# Fitting a nanobody to a helical patch on a plasmid stabilization protein

A surface with greasy side chains next to charged ones poses a chemical problem: a binder must cover the nonpolar patch without leaving nearby charges cut off from both water and partners. The target here, a plasmid stabilization system protein from Actinomycetes, presents such a surface, mostly on helices. All structures and binding outcomes below are computed, with none measured by experiment.

Target sequence: MNWHVSRSPHTIDAILGLPVEAQLALLDLIEALEVDPYAVSEPYGIDDKITRQASFGEHGLLVMLVNPLTSRITPLSFMWTG

Starting nanobody: QVQLQESGGGLVQAGGSLRLSCTTSGFPLSVLIGSWFRQAPGEEREFVGAIRGKGGSTYYADSVKGRFTISRDNAKNTFYLQMNSLKTEDTAVYYCAAVFNLVDSYDDPSLYVYWGQGTQVTVSS

Co-folded model of the target and the binder:
Amino acid sequence: MNWHVSRSPHTIDAILGLPVEAQLALLDLIEALEVDPYAVSEPYGIDDKITRQASFGEHGLLVMLVNPLTSRITPLSFMWTG
Amino acid sequence: QVQLQESGGGLVQAGGSLRLSCTTSGFPLSVLIGSWFRQAPGEEREFVGAIRGKGGSTYYADSVKGRFTISRDNAKNTFYLQMNSLKTEDTAVYYCAAVFNLVDSYDDPSLYVYWGQGTQVTVSS
């Protein structure tokens, strides 16, 4: 199954504002998500199989929607504490 | 950080061909989207084409489809613009640009963080 991580203009602006190390770590996470999002993420809150979180690098957290009907992953927020 | 350097510009007769090169440094081309834009005097910067380093997918503006080809050599950290069947309206300063392969879009100059200095292409009749 081929998953696709889609990005809104607001999400793109947030990505471009990250430090280079965070962007590289996020690239690695996106590759893994597009193979199998459930293998690299955890529920965000109660496990509804849809709203999930995943870390990237040492300081990054992505919260996202995972839609198995469309095979699409929609980032909701990024956090980089470094 | 990523640095970009264009080469290969010059003067060419209409109907001729020219190959531009963009050498990247700092990060492997395989993690980037590389693109070409051009700007004629008094005009806005125009998308020409792009290549995703991973997978090698290519994209072209309608005005150059069938005449221009983008390719890459990841071992040399270089991507190319092969321009064939050149027309006088192709005269412009050509810029290469790059961004990490984290964005879905490819044709908006505001997406690109890293830019070369530009190389002049002049097509004479």
């Amino acid at each position: 199954m081929n998953w696709h991580v889609s990005r809104s203009p607001h999400t793109i602006d947030a990505i471009l504002g990250l430090p280079v190390e965070a962007q590289l770590a996020l690239l690695d996470l996106i590759e893994a998500l597009e193979v199998d999002p459930y293998a690299v993420s955890e529920p965000y809150g109660i496990d509804d199989k849809i709203t999930r979180q995943a870390s990237f690098g040492e300081h990054g957290l992505l919260v996202m929607l995972v839609n198995p009907l469309t095979s699409r992953i929609t980032p909701l927020s990024f956090m980089w504490t470094g | 950080q990523v640095q970009l350097q264009e080469s290969g510009g010059g003067l060419v007769q209409a109907g001729g061909s020219l190959r531009l090169s963009c050498t990247t440094s700092g990060f492997p081309l395989s993690v980037l989207i590389g693109s070409w834009f051009r700007q004629a005097p008094g005009e806005e910067r125009e998308f020409v084409g792009a290549i995703r380093g991973k997978g090698g997918s290519t994209y072209y503006a309608d005005s150059v489809k069938g005449r221009f080809t983008i390719s890459r050599d990841n071992a040399k950290n270089t991507f190319y613009l092969q321009m064939n069947s050149l027309k006088t309206e192709d005269t412009a300063v050509y810029y290469c640009a790059a961004v990490f392969n984290l964005v879905d879009s490819y044709d908006d100059p505001s997406l690109y963080v890293y830019w070369g200095q530009g190389t002049q292409v002049t097509v004479s009749s």

Numbering runs sequentially along each chain and follows no antibody scheme. The nanobody initially meets the target through Phe27 and Val31 in its CDR1 loop, Lys54 in CDR2, and Phe100, Leu102, Val103, Asp104 and Leu111 in CDR3. Every substitution is in the binder. Each variant is built on and compared with the current lead, the best design so far.

## The nonpolar center

V31I+L102H is predicted to bind more weakly than the starting design. Binder Val31 originally rests on target Leu27, while Leu102 sits among target Ile15, Gln23, Leu26 and Leu27 and hydrogen-bonds through its backbone to target Arg7. The variant has no reliable pose. A polar histidine plausibly suits these surroundings poorly, though the larger isoleucine may also contribute.

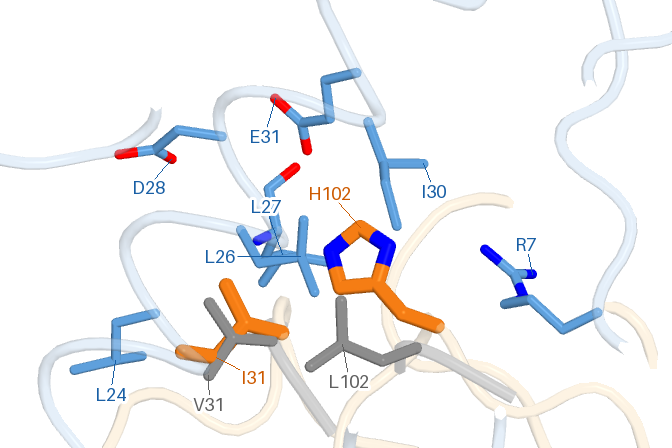
L102H+V31I overlaid on the earlier pose near target Arg7, Leu27 and Ile30, with old side chains gray, new ones orange and target residues blue. These views use one predicted model apiece and draw its polar contacts as dashes; the description keeps to bonds found in a majority of the models.

F27M+L102E also weakens predicted binding. Methionine replaces the binder ring that lies against target Val20 and Leu24, and glutamate puts a charge where leucine meets the nonpolar center. The new contacts are uncertain, but stripping water from a carboxylate is a likely cost.

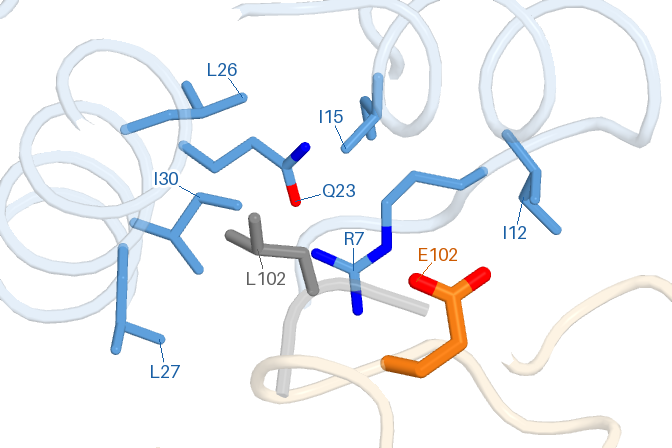
L102E overlaid on the earlier pose, among target Ile15, Gln23, Leu26 and Leu27.

## The charged edges

With K54H+L111D, binding is predicted to be weaker, and the nanobody cannot be placed with confidence. In the current lead, Lys54 forms a salt bridge with target Glu31, and Leu111 touches target Ile12. Histidine is shorter than lysine and mostly neutral, while aspartate is a poor partner for isoleucine, so either could be responsible.

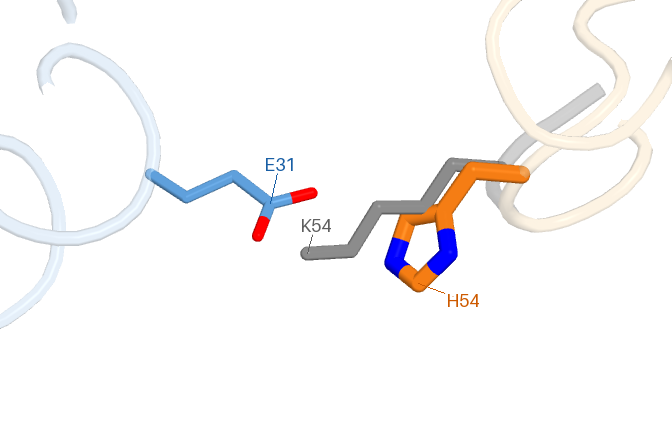
K54H overlaid on the earlier pose, beside target Glu31.

F27S+D104K is expected to bind more weakly. Binder Asp104 holds target Arg7 by a salt bridge and a hydrogen bond to its backbone; lysine would set like charges together. Serine also removes the binder's ring from target Val20 and Leu24. Without a dependable pose, both explanations remain inferences.

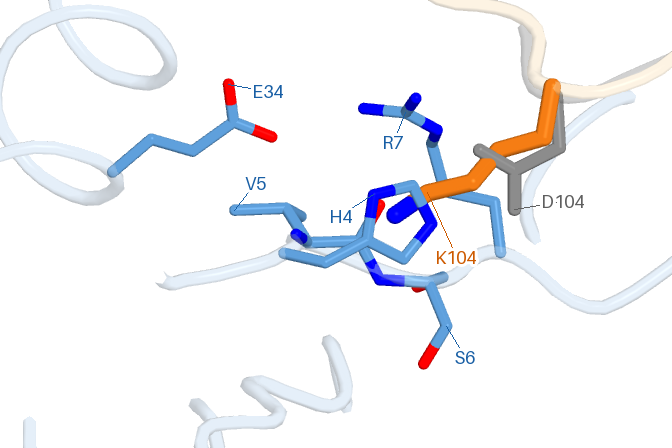
D104K overlaid on the earlier pose, near target Ser6, Arg7 and Glu34.

V31R+L102V is predicted to bind more tightly and becomes the current lead. Binder Arg31 keeps valine's contact with target Leu27 and adds salt bridges to target Asp28 and Glu31, as suits a hydrocarbon stem with a charged tip. The smaller Val102 touches target Arg7, Ile15 and Ile30, giving up leucine's other contacts and its backbone hydrogen bond.

The pose also shifts. Binder Phe27 gains target Gln23 and Leu27, and binder Pro28 reaches target Leu24, while Phe100 leaves target Val20 and Leu24 and Asp104 loses its hydrogen bond. The salt bridges may outweigh these losses, but neither substitution is tested alone.

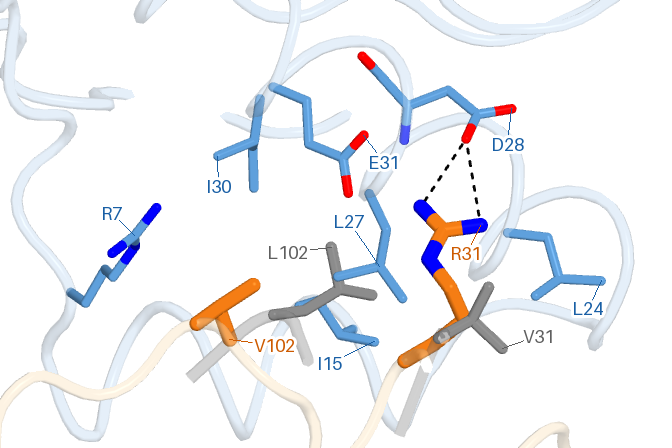
L102V+V31R with target Arg7, Ile15, Leu27, Asp28 and Glu31.

## CDR3 along target Arg7 to Leu16

Predicted binding tightens with S105Y+V113Q, and both are carried forward. Binder Ser105 has no steady partner, whereas Tyr105 lies against target Pro9 and Ile12, nonpolar surfaces that a broad ring can cover. Binder Gln113 only grazes target Leu16, which valine contacts more fully.

The pose moves again: Phe100 regains target Val20 and Leu24, binder Asn101 meets target Leu27, and the recently gained contacts of binder Phe27 and Pro28 disappear. Tyrosine is a plausible source of the gain, though its share is unknown.

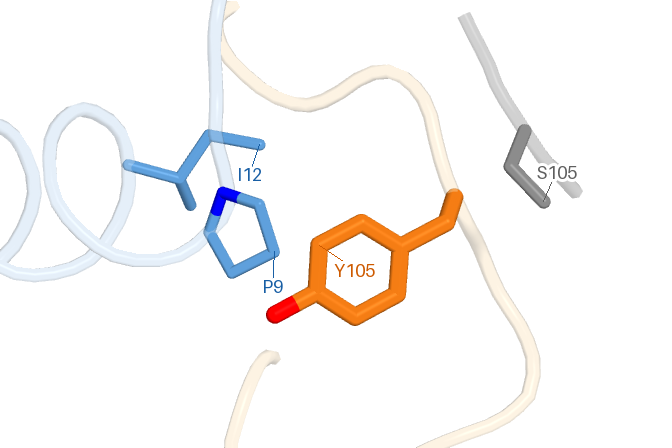
S105Y beside target Pro9 and Ile12.

V99T+D104K is predicted to bind far more weakly, with no trustworthy pose. In the current lead, Val99 just brushes target Leu16, and Asp104 lies against target Arg7 without a salt bridge. Lysine could still be repelled by that arginine, and threonine might disturb the loop.

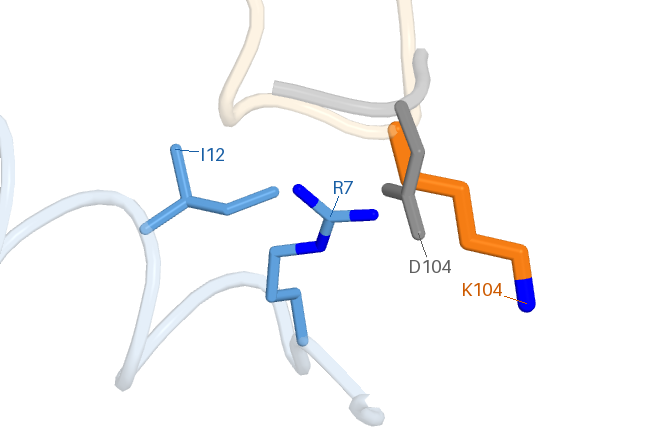
D104K overlaid on the earlier pose, near target Arg7 and Ile12.

## The center and its CDR1 flank

For K54R+V102Q, the prediction is much weaker binding. Arginine keeps the positive charge that pairs with target Glu31, though in a different shape. Glutamine brings a polar amide where binder Val102 touches target Ile15 and Leu27. Burying that amide seems the likelier cost, but the variant's placement is too uncertain to tell.

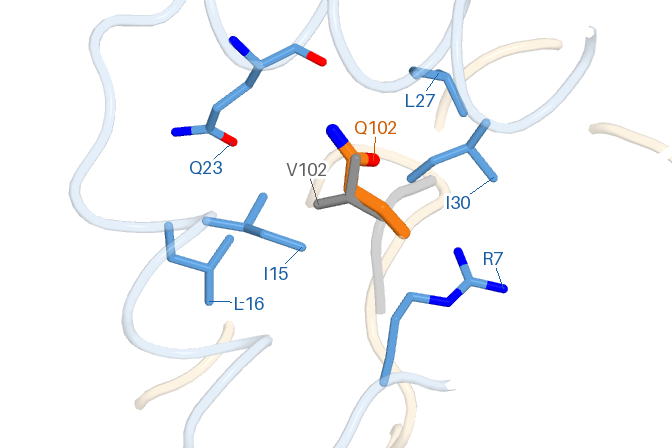
V102Q overlaid on the earlier pose, among target Ile15, Gln23 and Leu27.

F27W+V102L is predicted to bind more tightly and takes over as the current lead. The restored Leu102 keeps valine's contacts with target Ile15 and Leu27 and extends to target Gln23 and Leu26. Binder Trp27 stays on target Leu24 but loses phenylalanine's contact with target Val20. Fuller packing by leucine could explain the gain, although tryptophan's effect cannot be separated from it.

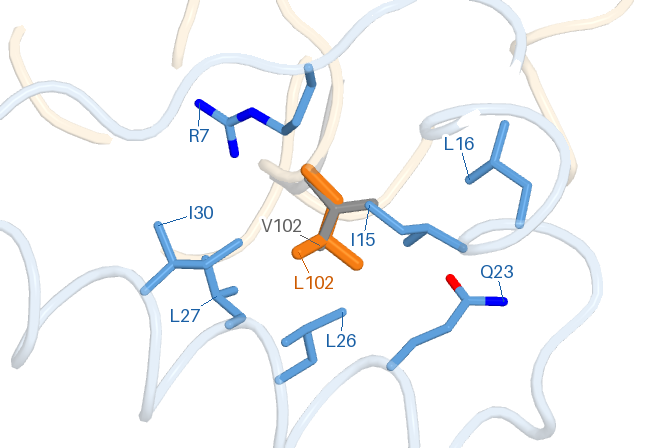
V102L among target Ile15, Gln23, Leu26 and Leu27.

## The helical face from target Val20 to Glu31

R31L+D104Y is expected to bind far more weakly, and its pose is unresolved. Leucine might still cover target Leu27, but cannot reproduce binder Arg31's salt bridges to target Asp28 and Glu31. Binder Asp104 now only skims target Arg7 and Ile12, so it has little contact to lose, though a bulky tyrosine may fit poorly.

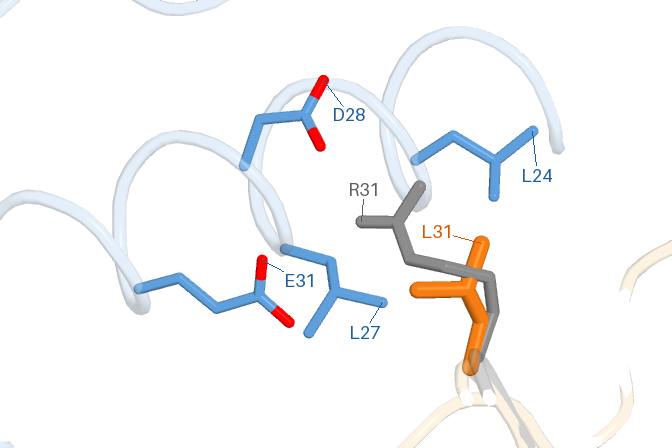
R31L overlaid on the earlier pose, facing target Leu24, Leu27, Asp28 and Glu31.

Modelled binding is much weaker with F100Y+Y114N. Binder Tyr100 retains phenylalanine's contacts with target Val20 and Leu24 but loses target Gln23, and Asn114 gives up a faint touch on target Val20. Elsewhere, binder Asn101 and Val103 part from target Leu27 and Leu16, respectively. These scattered losses suggest that CDR3 sits differently, but do not fully explain so large a drop.

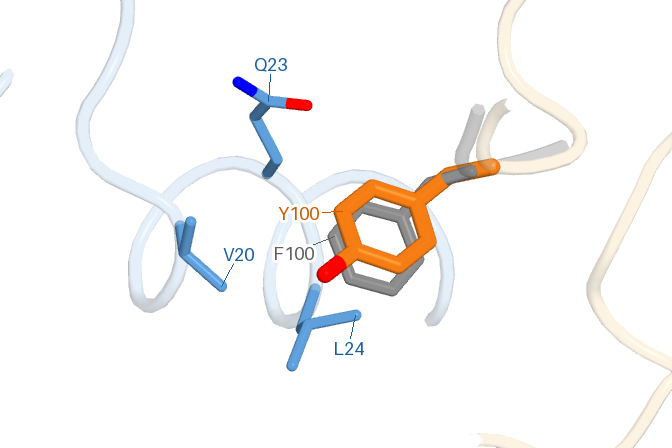
F100Y against target Val20, Gln23 and Leu24.

R31K+K54N is predicted to bind far more weakly. Binder Lys31 still touches target Leu27 and pairs with target Asp28, but lacks arginine's bridge to target Glu31. Neutral Asn54 scarcely reaches that glutamate, and Asn101 loses target Leu27. Both of target Glu31's salt-bridge partners are thus removed, which probably accounts for much of the cost. Keeping a charge need not keep its interactions.

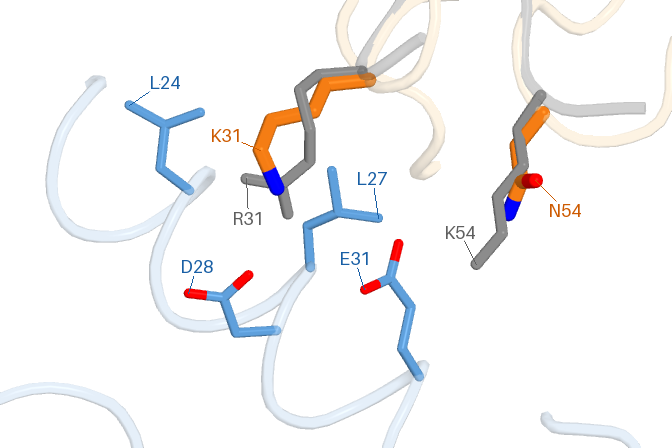
R31K+K54N with target Leu24, Leu27, Asp28 and Glu31.

## Binder residues 101 to 105

L102Y+Y105N gives much weaker predicted binding and no credible pose. Tyrosine may be too large and rigid for leucine's place among target Ile15, Gln23, Leu26 and Leu27. Asparagine, meanwhile, offers target Pro9 and Ile12 much less nonpolar surface than binder Tyr105 does.

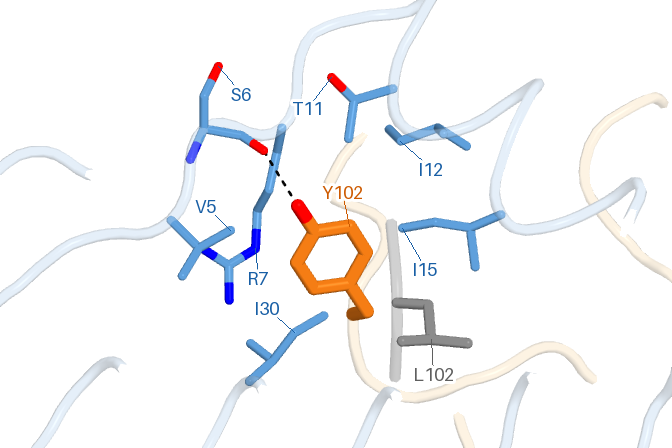
L102Y near target Arg7, Ile12, Ile15 and Ile30.

L102Y+Y105L is likewise expected to bind far more weakly, and its contacts cannot be assigned. Offering target Pro9 and Ile12 a nonpolar leucine does not rescue the design. Suspicion falls on the shared Tyr102, but both variants also lose the ring at binder position 105.

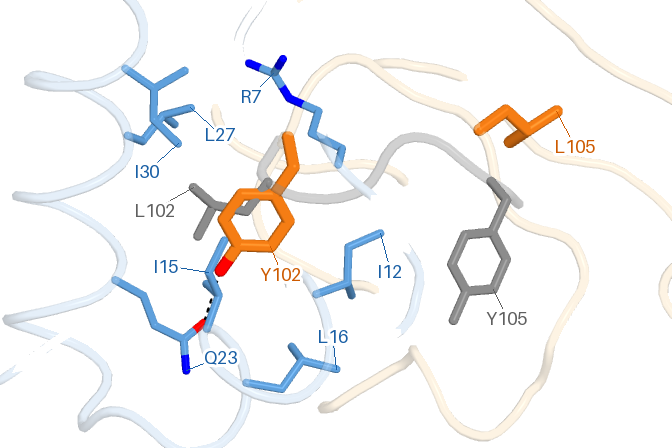
L102Y+Y105L with target Ile12, Ile15, Leu16 and Leu27.

V103T+Y105E is predicted to bind more weakly. Binder Val103 touches target Ile12 and Leu16, whereas threonine keeps only Ile12. Glu105 retains target Pro9 but loses Ile12, and Asn101 leaves target Leu27. Binder Asp104 gains packing against target Arg7 and a hydrogen bond to its backbone, apparently too little to repay the lost nonpolar contact.

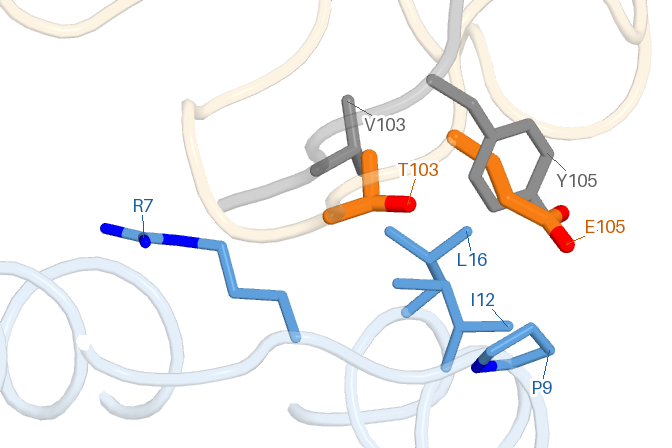
V103T+Y105E beside target Arg7, Pro9, Ile12 and Leu16.

With K54Y+L102N, computed binding is far weaker and no clear pose emerges. Tyrosine lacks the charge that binder Lys54 offers target Glu31. Asparagine is close to leucine in size, but its amide would probably find few hydrogen-bond partners around target Ile15, Leu26 and Leu27.

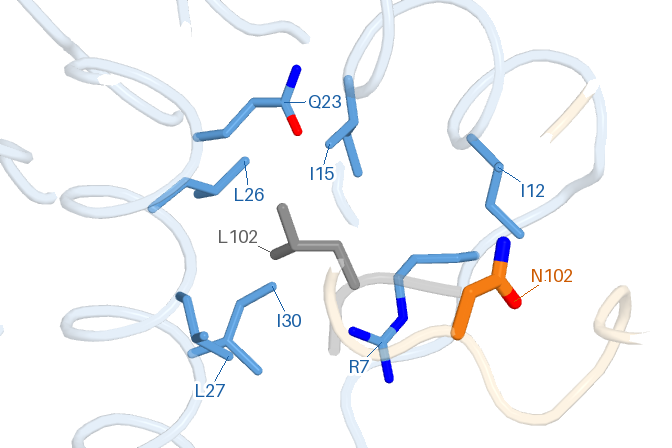
L102N overlaid on the earlier pose, among target Ile15, Gln23, Leu26 and Leu27.

N101L+L102N is also predicted to bind much more weakly, again with uncertain placement. In the current lead, both Asn101 and Leu102 touch target Leu27, but only Leu102 also reaches target Ile15, Gln23 and Leu26. The swap preserves the loop's composition, suggesting that the exact position of the nonpolar side chain matters.

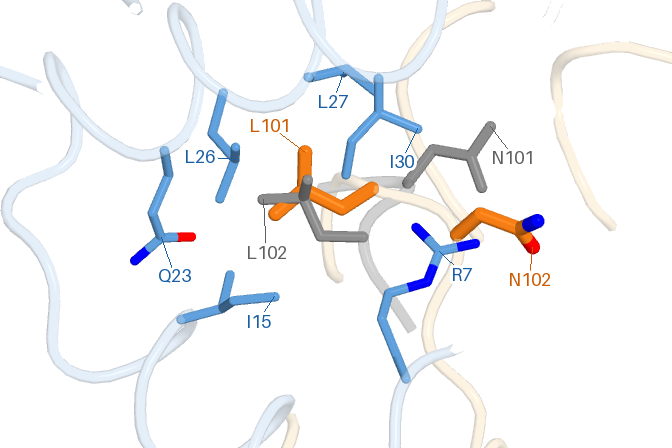
L102N+N101L overlaid on the earlier pose, near target Ile15, Gln23, Leu26 and Leu27.

## The whole interface

The best design overall is the F27W+V102L variant, which differs from the start by F27W+V31R+S105Y+V113Q, position 102 having returned to leucine. It is predicted to bind far more tightly than the start, with moderate confidence in the modelled interface.

Final sequence: QVQLQESGGGLVQAGGSLRLSCTTSGWPLSRLIGSWFRQAPGEEREFVGAIRGKGGSTYYADSVKGRFTISRDNAKNTFYLQMNSLKTEDTAVYYCAAVFNLVDYYDDPSLYQYWGQGTQVTVSS

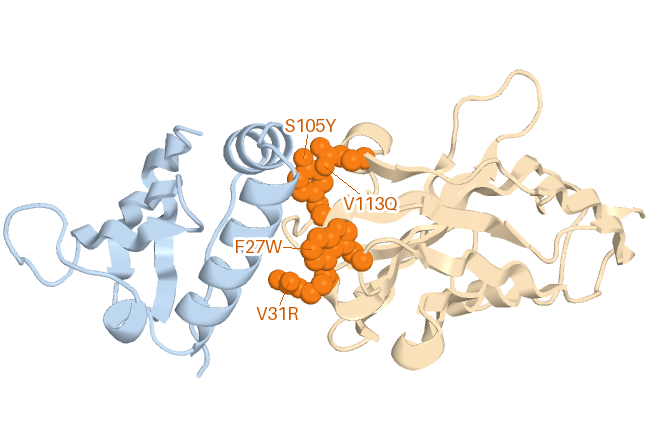
The final complex, with the target pale blue, the binder pale orange and side chains that differ from the start as orange spheres.

The predictions favor a largely nonpolar CDR3 surface. At its center, binder position 102 suits a branched aliphatic side chain against target Ile15, Leu26 and Leu27: leucine in the best design, with valine tolerated. Around it, Phe100 covers target Val20, Gln23 and Leu24, Val103 meets target Ile12 and Leu16, and Tyr105 lies on target Pro9 and Ile12. An aromatic residue at binder position 27 adds contact with target Leu24.

At the acidic edge, they favor long, positive side chains, with binder Arg31 bridging target Asp28 and Glu31 and binder Lys54 also pairing with Glu31. They disfavor variants with polar, charged or aromatic residues at binder position 102, lysine or tyrosine replacing Asp104, lost salt bridges to target Glu31, or reduced nonpolar cover of target Ile12. Because the substitutions come in pairs, these preferences are firmest where several variants agree, as at position 102.